The target was a DUF2691 domain-containing protein from Bacillota.

Target sequence: MINMGVSFKIPNEYGNHLSDILEPLPFNYYQWLINNDEIHIVHDNEFTNQFLFDEDKIISGEKLYEKSKNNTYYMVFVTLRAFLKDGTIKSVSKYKEFTESDCQIILAVYDCSYVIFWCKNSQLVSKMYMYALSKGYEDIKYITEEELIKNKYYIE

Starting minibinder sequence: MPPVSLFREALEYLRDLLEEAGLPFGSGRAFYRAFEEKGFPSLPLGRPPSEEEIEEAKRFADEFVEELRR

Predicted structure:
């Protein structure tokens, strides 16, 4: 049995929760592809007409963390895909595509609260699990390779 | 005050419908897109949704599942 990821539920609130989720990761080691995002900036508990990210793009881990920490927002959807800086960037969705690509991490937040984390580094998988426990996130589960092969998860 | 939205209410109802029907459920992106296209407010309203708003959103979820079964 191989753990390839973690899933958990974050609080339904305005905040900077993406920065918290990124905290245990060596996010500055990667470049990040951002796809299919719907993250609304909030000011004084009111939505603005601004998104946290303007368009699908590739950004540094440093800039990703800075934006995620220094703003208040509400996350409906986001998919983050991490690549080594020399890696071939590709929007992968299924587990087989993930394993066959240069993508090292998929971090997805969907339906305003659910987080899915896939990672090729088993030590980071364990670290994220223990971190989620320490943060008091709900419904914390490992995601096994067996589950991913059965296509229980599909990351858009 | 926690943000309350018609989307979250409808999505939780949709998840129950799919489970009862034995249908797979992925992310809610397709439903979110359809929900917005129909004209529902998809973000928290700054007030609790009314009973009628919730029932209409749930009726839309019923229609969405019916489309999946066709």
């Amino acid at each position: 049995m191989i753990n390839m990821g973690v899933s958990f539920k974050i609080p339904n609130e305005y905040g900077n929760h993406l920065s918290d989720i990124l905290e245990p990761l060596p996010f500055n080691y990667y470049q990040w592809l951002i796809n299919n995002d719907e993250i609304h900036i909030v000011h004084d508990n009111e939505f603005t007409n601004q998104f946290l990210f303007d368009e699908d793009k590739i950004i540094s881990g440093e800039k990703l963390y800075e934006k995620s920490k220094n703003n208040t927002y509400y996350m409906v959807f986001v998919t983050l895909r991490a690549f080594l800086k020399d890696g071939t960037i590709k929007s992968v969705s299924k587990y087989k595509e993930f394993t066959e690509s240069d993508c090292q991490i998929i971090l997805a937040v969907y339906d305003c609260s659910y987080v899915i984390f896939w990672c090729k580094n088993s030590q980071l998988v364990s670290k994220m699990y223990m971190y989620a426990l320490s943060k008091g996130y709900e419904d914390i589960k490992y995601i096994t390779e067996e589950e991913l092969i059965k296509n229980k998860y599909y990351i858009e | 005050m926690p943000p309350v939205s018609l989307f979250r209410e409808a999505l939780e109802y949709l998840r129950d419908l799919l489970e009862e029907a034995g249908l797979p459920f992925g992310s809610g992106r397709a439903f979110y897109r359809a929900f917005e296209e129909k004209g529902f407010p998809s973000l928290p309203l700054g007030r609790p949704p009314s009973e009628e708003e919730i029932e209409e959103a749930k009726r839309f979820a019923d229609e969405f599942v019916e489309e999946l079964r066709r």

All structures and binding outcomes here were computed by a predictive model, and none was measured experimentally.

## Variant 1

The binder received arginine in place of Pro3, serine in place of Arg8, lysine in place of Ser27 and tyrosine in place of Leu43. On the target, the proline had rested against Asn12, Glu13, Tyr14 and Tyr74, and the leucine against His40 and Phe47. The arginine had hydrogen-bonded to target Asp111 and Ser113, and the serine to Glu156.

Modelled with the target, this variant seemed a weaker binder than the starting design. It could not be placed reliably, so no single substitution could be blamed.

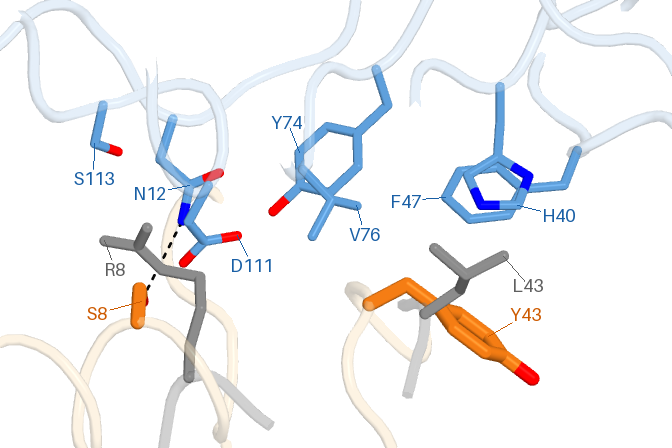
Serine in place of Arg8 and tyrosine in place of Leu43, with old side chains gray, new ones orange and target residues, including Ser113 and Phe47, blue. Throughout, dashed lines are the polar contacts of just the one model drawn; the text goes by what most predictions agree on, which may be fewer bonds.

## Variant 2

Tyrosine was put in place of Arg29, in the binder's second helix. The arginine had lain against target Asn36 and Phe77 and formed a salt bridge with Glu156.

The substitution was predicted to be affinity-preserving and was not kept. Tyrosine touched the same three residues and bonded to Glu156 through its backbone, suggesting that packing could stand in for the charge.

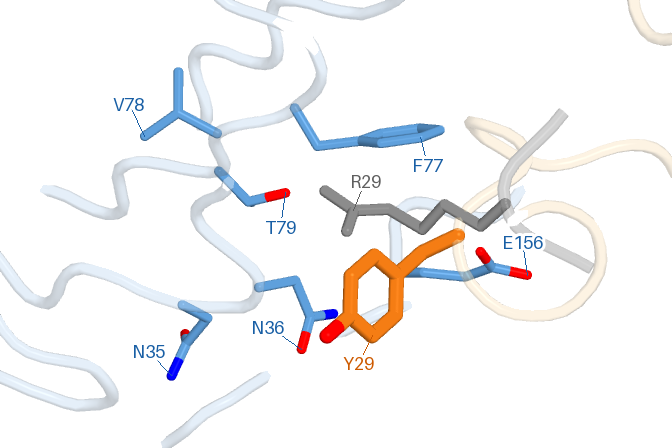
Tyrosine in place of Arg29, near target Asn36, Phe77 and Glu156.

## Variant 3

Tyrosine in place of Arg29 was combined with phenylalanine in place of Leu11, a first-helix residue that had leaned on target Asp111.

Predicted binding was flat, and the starting design stayed. Phenylalanine reached target Tyr110 as well, but the extra bulk brought no evident advantage over the tyrosine substitution alone.

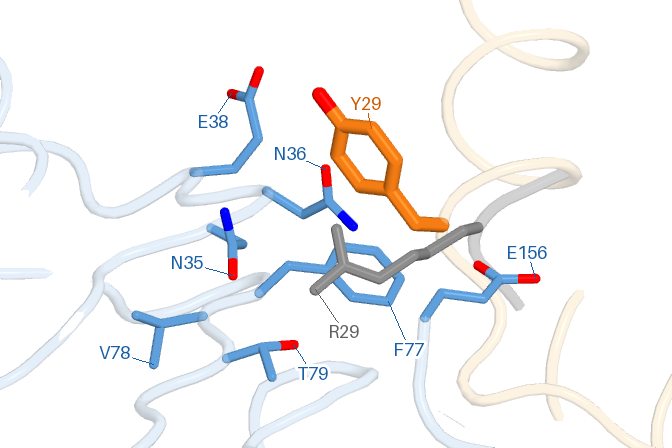
Tyrosine in place of Arg29, among target Asn36, Glu38, Phe77 and Glu156.

## Variant 4

The binder received glycine in place of Leu11, aspartate in place of Glu19, histidine in place of Phe25 and serine in place of Gly28. Target Asp111 had been touched by the leucine, grazed by the phenylalanine and hydrogen-bonded by the glycine's backbone. The glutamate had no lasting partner.

In the model this was a stronger binder, and it became the best design so far. Ser28 hydrogen-bonded to Asp111, while binder Phe7 gained contact with target Val76, Phe77 and Asp111. Gly11 and His25 made only glancing contacts, and Asp19 no steady ones. Closer seating of the first helix may have helped, but the substitutions could not be credited separately.

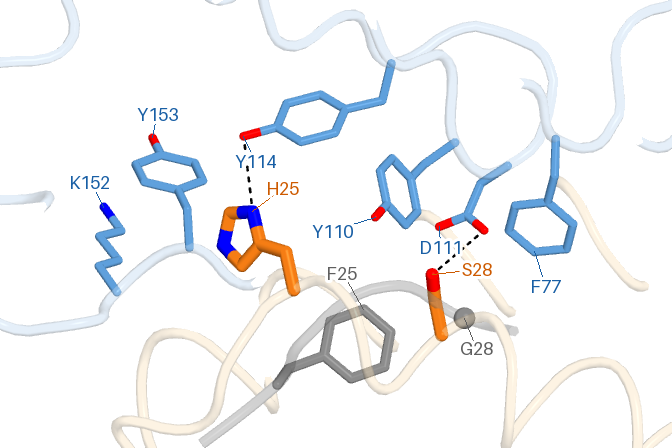
Serine in place of Gly28 and histidine in place of Phe25, near target Asp111, Lys152 and Tyr153.

## Variant 5

Arginine was put in place of binder Phe7, which had nestled among target Val76, Phe77, Asp111 and Cys112.

The substitution was predicted to be affinity-lowering. Arginine only brushed target Glu38 and Val76, and binder Ser28 lost its bond to Asp111. A flexible, charged side chain probably suited this largely nonpolar patch less well than a ring.

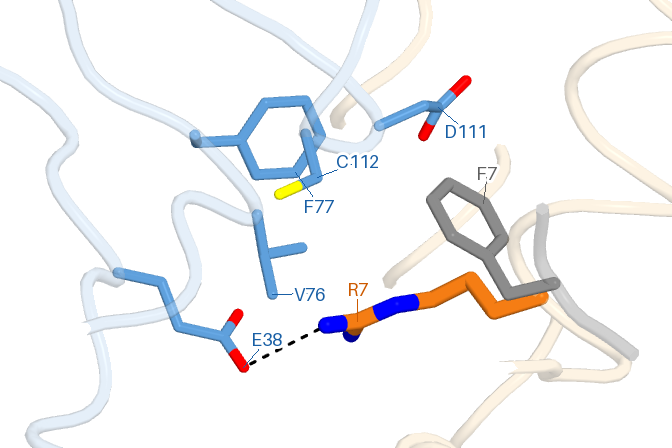
Arginine in place of Phe7, near target Val76, Phe77 and Cys112.

## Variant 6

Arginine was put in place of Ser5, a binder loop residue that had just grazed target Tyr74.

Predicted binding fell far below that of the best design so far, and no dependable complex emerged. Arginine may have been too large, though the serine's slight contact did not explain such a loss.

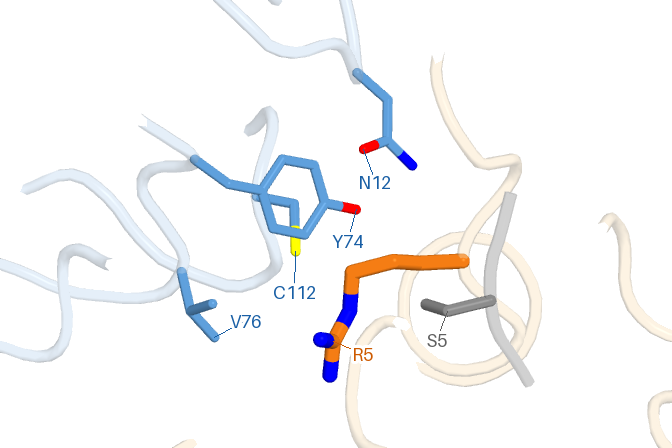
Arginine in place of Ser5, near target Asn12 and Tyr74.

## Variant 7

The binder received isoleucine in place of Ser28, which had bonded to target Asp111, and asparagine in place of Leu43, which had lain against target His40 and Phe47.

The modelled variant seemed a far weaker binder, and its placement was uncertain. Polar asparagine may have been a poor partner for those rings, or isoleucine, branched near the backbone, may have fitted badly.

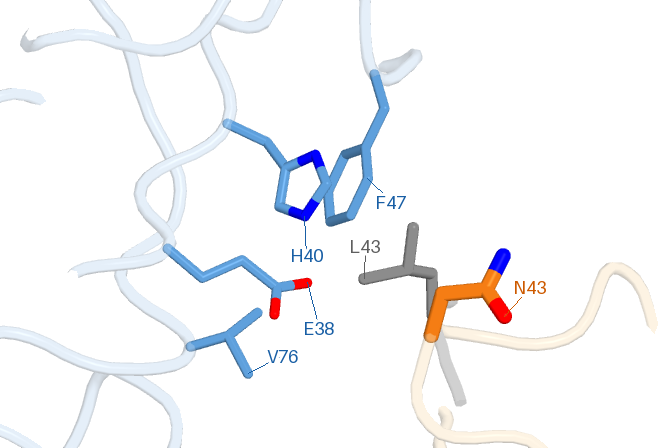
Asparagine in place of Leu43, near target His40 and Phe47.

## Variant 8

Leucine was put in place of binder Ser28, the hydrogen-bond partner of target Asp111.

The substitution was predicted to be affinity-preserving and was not adopted. Leucine made only light contact with target Phe77 and Tyr110, while binder Arg8 gained a bond to the Asp111 backbone, perhaps compensating. The serine's bond thus appeared dispensable.

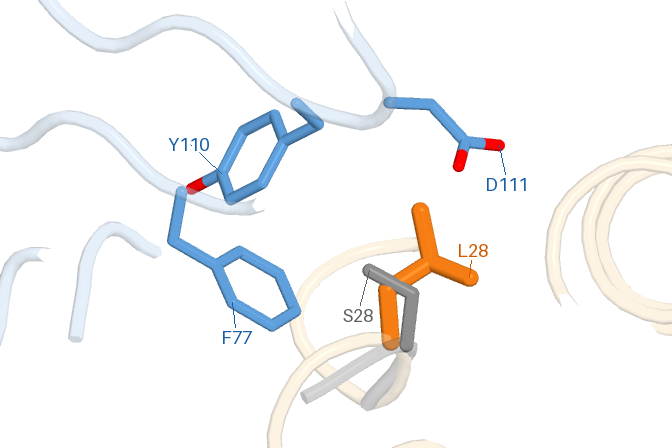
Leucine in place of Ser28, near target Phe77, Tyr110 and Asp111.

## Variant 9

The binder received isoleucine in place of Pro3, asparagine in place of Asp19, proline in place of Arg29 and alanine in place of Leu43. Asp19 had no steady contact, but the others had respectively engaged the target around Tyr14, Phe77 and Phe47.

Predicted binding was down, with no trustworthy binding geometry. Proline might have distorted the second helix, and alanine offered less nonpolar surface, but the effects were inseparable.

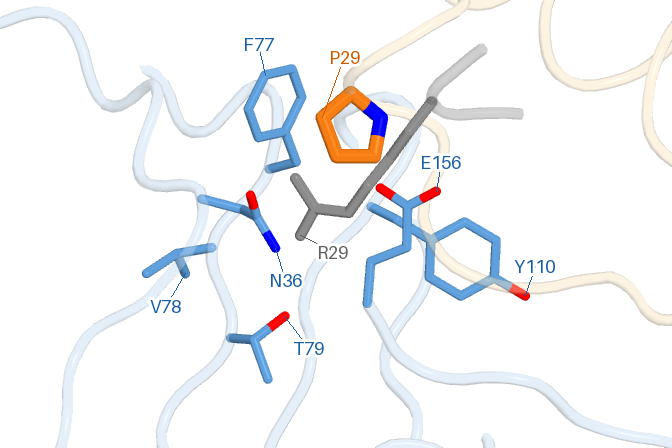
Proline in place of Arg29, near target Asn36, Phe77 and Glu156.

## Variant 10

Glutamate was put in place of both Arg29 and Tyr32 of the binder. The arginine had paired with target Glu156, while the tyrosine had bonded to target Glu38 and covered Val76 and Phe77.

In the model this was a much weaker binder, without a reliable placement. Setting two negative charges opposite two target glutamates probably caused repulsion.

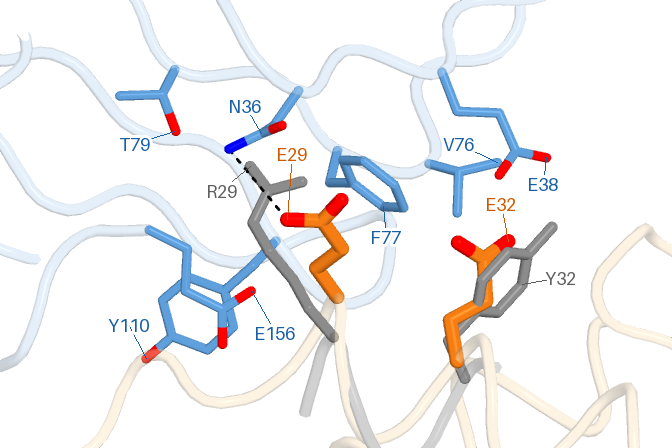
Glutamate in place of Arg29 and Tyr32, near target Glu38, Phe77 and Glu156.

## Variant 11

The binder received tryptophan in place of Phe7, which had occupied the target's Val76 and Phe77 patch, and methionine in place of Arg8, which had bonded to target Ser113.

The pair was predicted to be affinity-lowering, and the complex was poorly defined. The larger ring may have crowded the patch, or the arginine's hydrogen bond may have been missed.

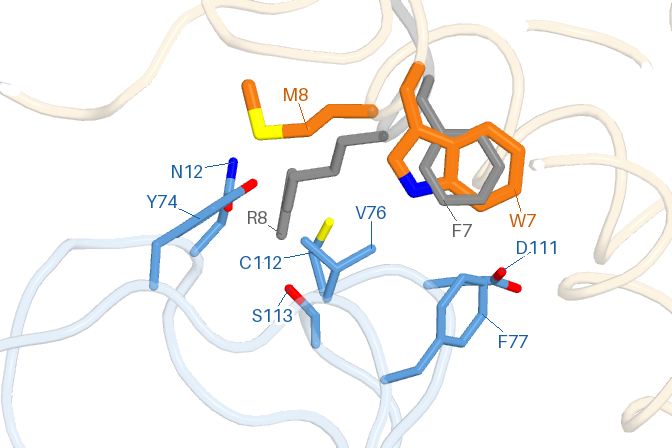
Tryptophan in place of Phe7 and methionine in place of Arg8, near target Phe77, Cys112 and Ser113.

## Variant 12

The binder received tyrosine in place of Ser27, which by now lacked a steady partner, and lysine in place of Tyr32, which had contacted target Glu38, Val76 and Phe77.

Predicted binding was up, making this the best design so far. Lys32 formed a salt bridge with Glu38 while still lying across Val76 and Phe77, plausibly satisfying both the acid and its nonpolar neighbours. Tyr27 only skimmed target Glu156, but binder His25 and Ser28 gained backbone bonds to target Tyr154 and Glu156, respectively. Either substitution could have contributed.

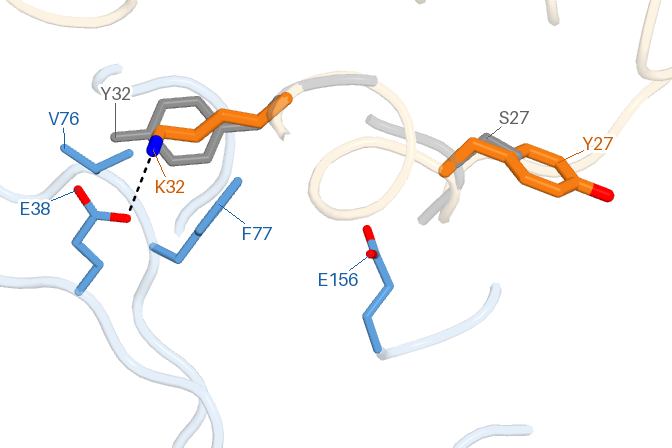
Lysine in place of Tyr32 and tyrosine in place of Ser27, near target Glu38, Val76, Phe77 and Glu156.

## Variant 13

Asparagine was put in place of binder Lys32, which had paired with target Glu38 and covered Val76 and Phe77.

The modelled variant seemed a far weaker binder. Asparagine retained only Phe77, and binder His25 lost its hold on target Tyr153 and Tyr154. Since tyrosine had also served here, the likely requirement was enough length to cover Val76 and bond to Glu38.

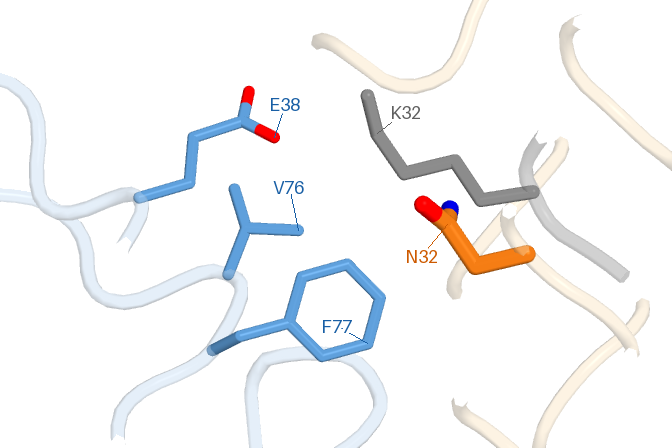
Asparagine in place of Lys32, near target Glu38, Val76 and Phe77.

## Variant 14

The binder received arginine in place of Gly11, which had grazed target Asp111, and tyrosine in place of His25. The histidine had rested on target Tyr153, with backbone bonds to Lys152 and Tyr154.

The pair was predicted to be affinity-lowering. Arg11 pressed against target Tyr110 and Asp111 without forming a salt bridge, and Tyr25 lost the Tyr154 bond. Binder Glu12 also parted from target Lys9. Added bulk at either position may have shifted the binder.

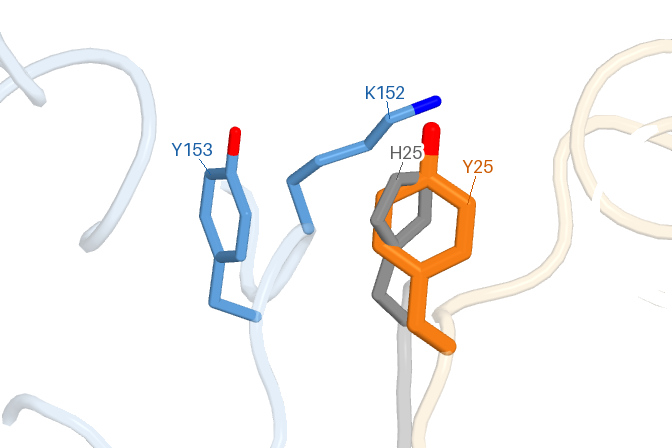
Tyrosine in place of His25, beside target Lys152 and Tyr153.

## Variant 15

The binder received aspartate in place of Glu12 and glutamine in place of Arg15. These had formed salt bridges with target Lys9 and Asp111, respectively, and both had touched Tyr114.

Predicted binding was down. Asp12 kept its bridge but no longer reached Tyr114, while Gln15 offered Asp111 only a neutral hydrogen bond. Lost reach, lost charge or both may have been responsible.

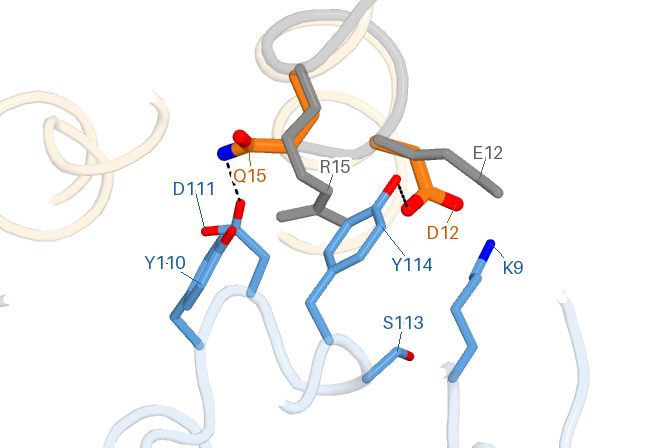
Aspartate in place of Glu12 and glutamine in place of Arg15, near target Lys9, Asp111 and Tyr114.

## Variant 16

Histidine was put in place of Gly26, a binder loop residue in faint contact with target Tyr154 and Glu156.

In the model this was a weaker binder. Histidine lay against Tyr154, but binder His25 and Ser28 lost their backbone bonds to the target's C-terminal segment. Glycine probably allowed the loop shape those bonds needed.

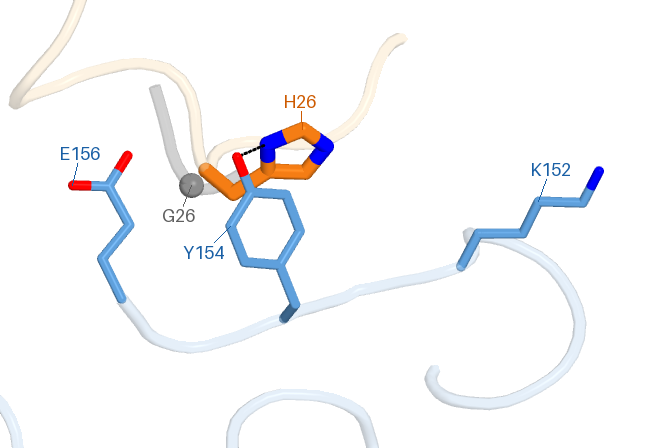
Histidine in place of Gly26, near target Lys152, Tyr154 and Glu156.

## Variant 17

Tyrosine was put in place of Val4, which sat near the binder's N-terminus and had brushed target Asn12.

The substitution was predicted to be affinity-enhancing and was carried forward. Tyrosine made no lasting target contact, so the contacts left the gain unexplained.

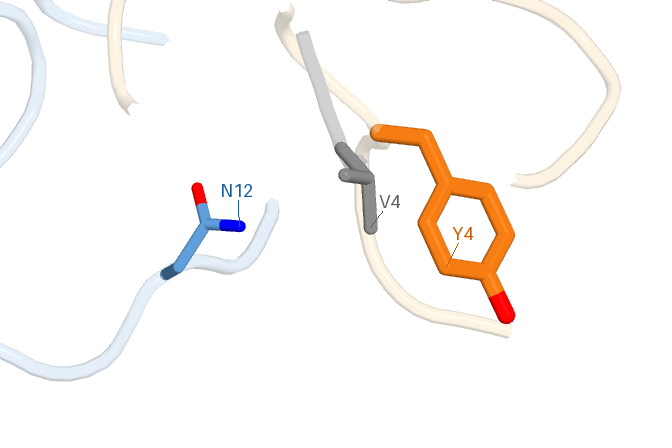
Tyrosine in place of Val4, shown with target Asn12.

## Variant 18

Methionine was put in place of binder Phe7, which had rested on target Val76, Phe77 and Asp111.

Predicted binding was down against the best design so far. Methionine made only slight contact with target Phe77 and Cys112, and binder Arg29 lost a bond to target Thr79. Nonpolar character alone was apparently insufficient, and the ring's shape probably mattered.

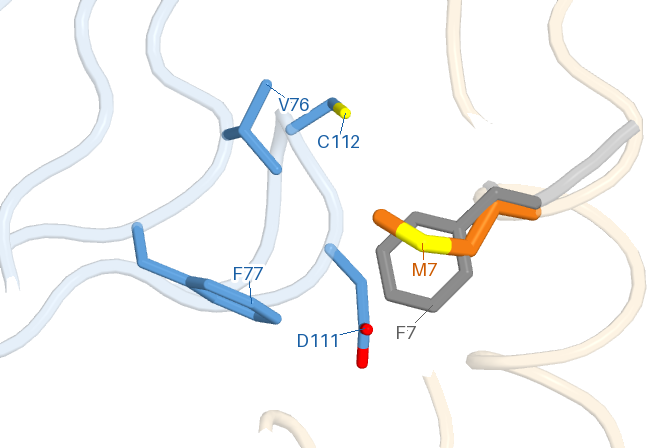
Methionine in place of Phe7, near target Val76, Phe77 and Asp111.

## What the predictions favored

The best design overall was variant 17, which combined Tyr4 with Gly11, Asp19, His25 and Ser28 from variant 4 and Tyr27 and Lys32 from variant 12. It had a confidently modelled interface and was predicted to bind far better than the starting design.

Final sequence: MPPYSLFREAGEYLRDLLDEAGLPHGYSRAFKRAFEEKGFPSLPLGRPPSEEEIEEAKRFADEFVEELRR

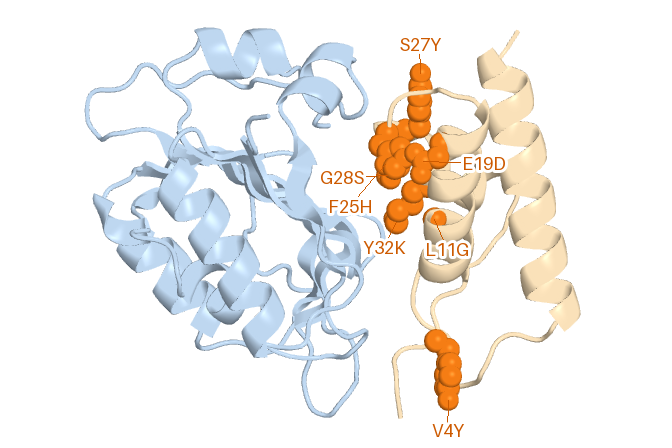
The final complex, with the target pale blue, the binder pale orange and side chains that differ from the start as orange spheres.

The predictions favored covering the target's Val76 and Phe77 with phenylalanine at binder position 7 and a long side chain at 32, such as lysine, that also bonded to target Glu38. Around this core, binder Arg15 and Arg29 paired with target Asp111 and Glu156, and binder Glu12 with target Lys9. Tyrosine was tolerated at 29, as was leucine at 28. Glycine at 26 appeared to support the loop's backbone bonds to the target's C-terminal segment, and tyrosine at 4 helped for no visible reason.

Binder Pro3, Arg8 and Leu43 also carried contacts, near target Tyr14, Ser113 and Phe47, respectively, although none was changed alone. The predictions argued against arginine at 5, arginine or methionine at 7, short asparagine at 32, histidine at 26, and paired glutamates at 29 and 32 facing the target's own acids.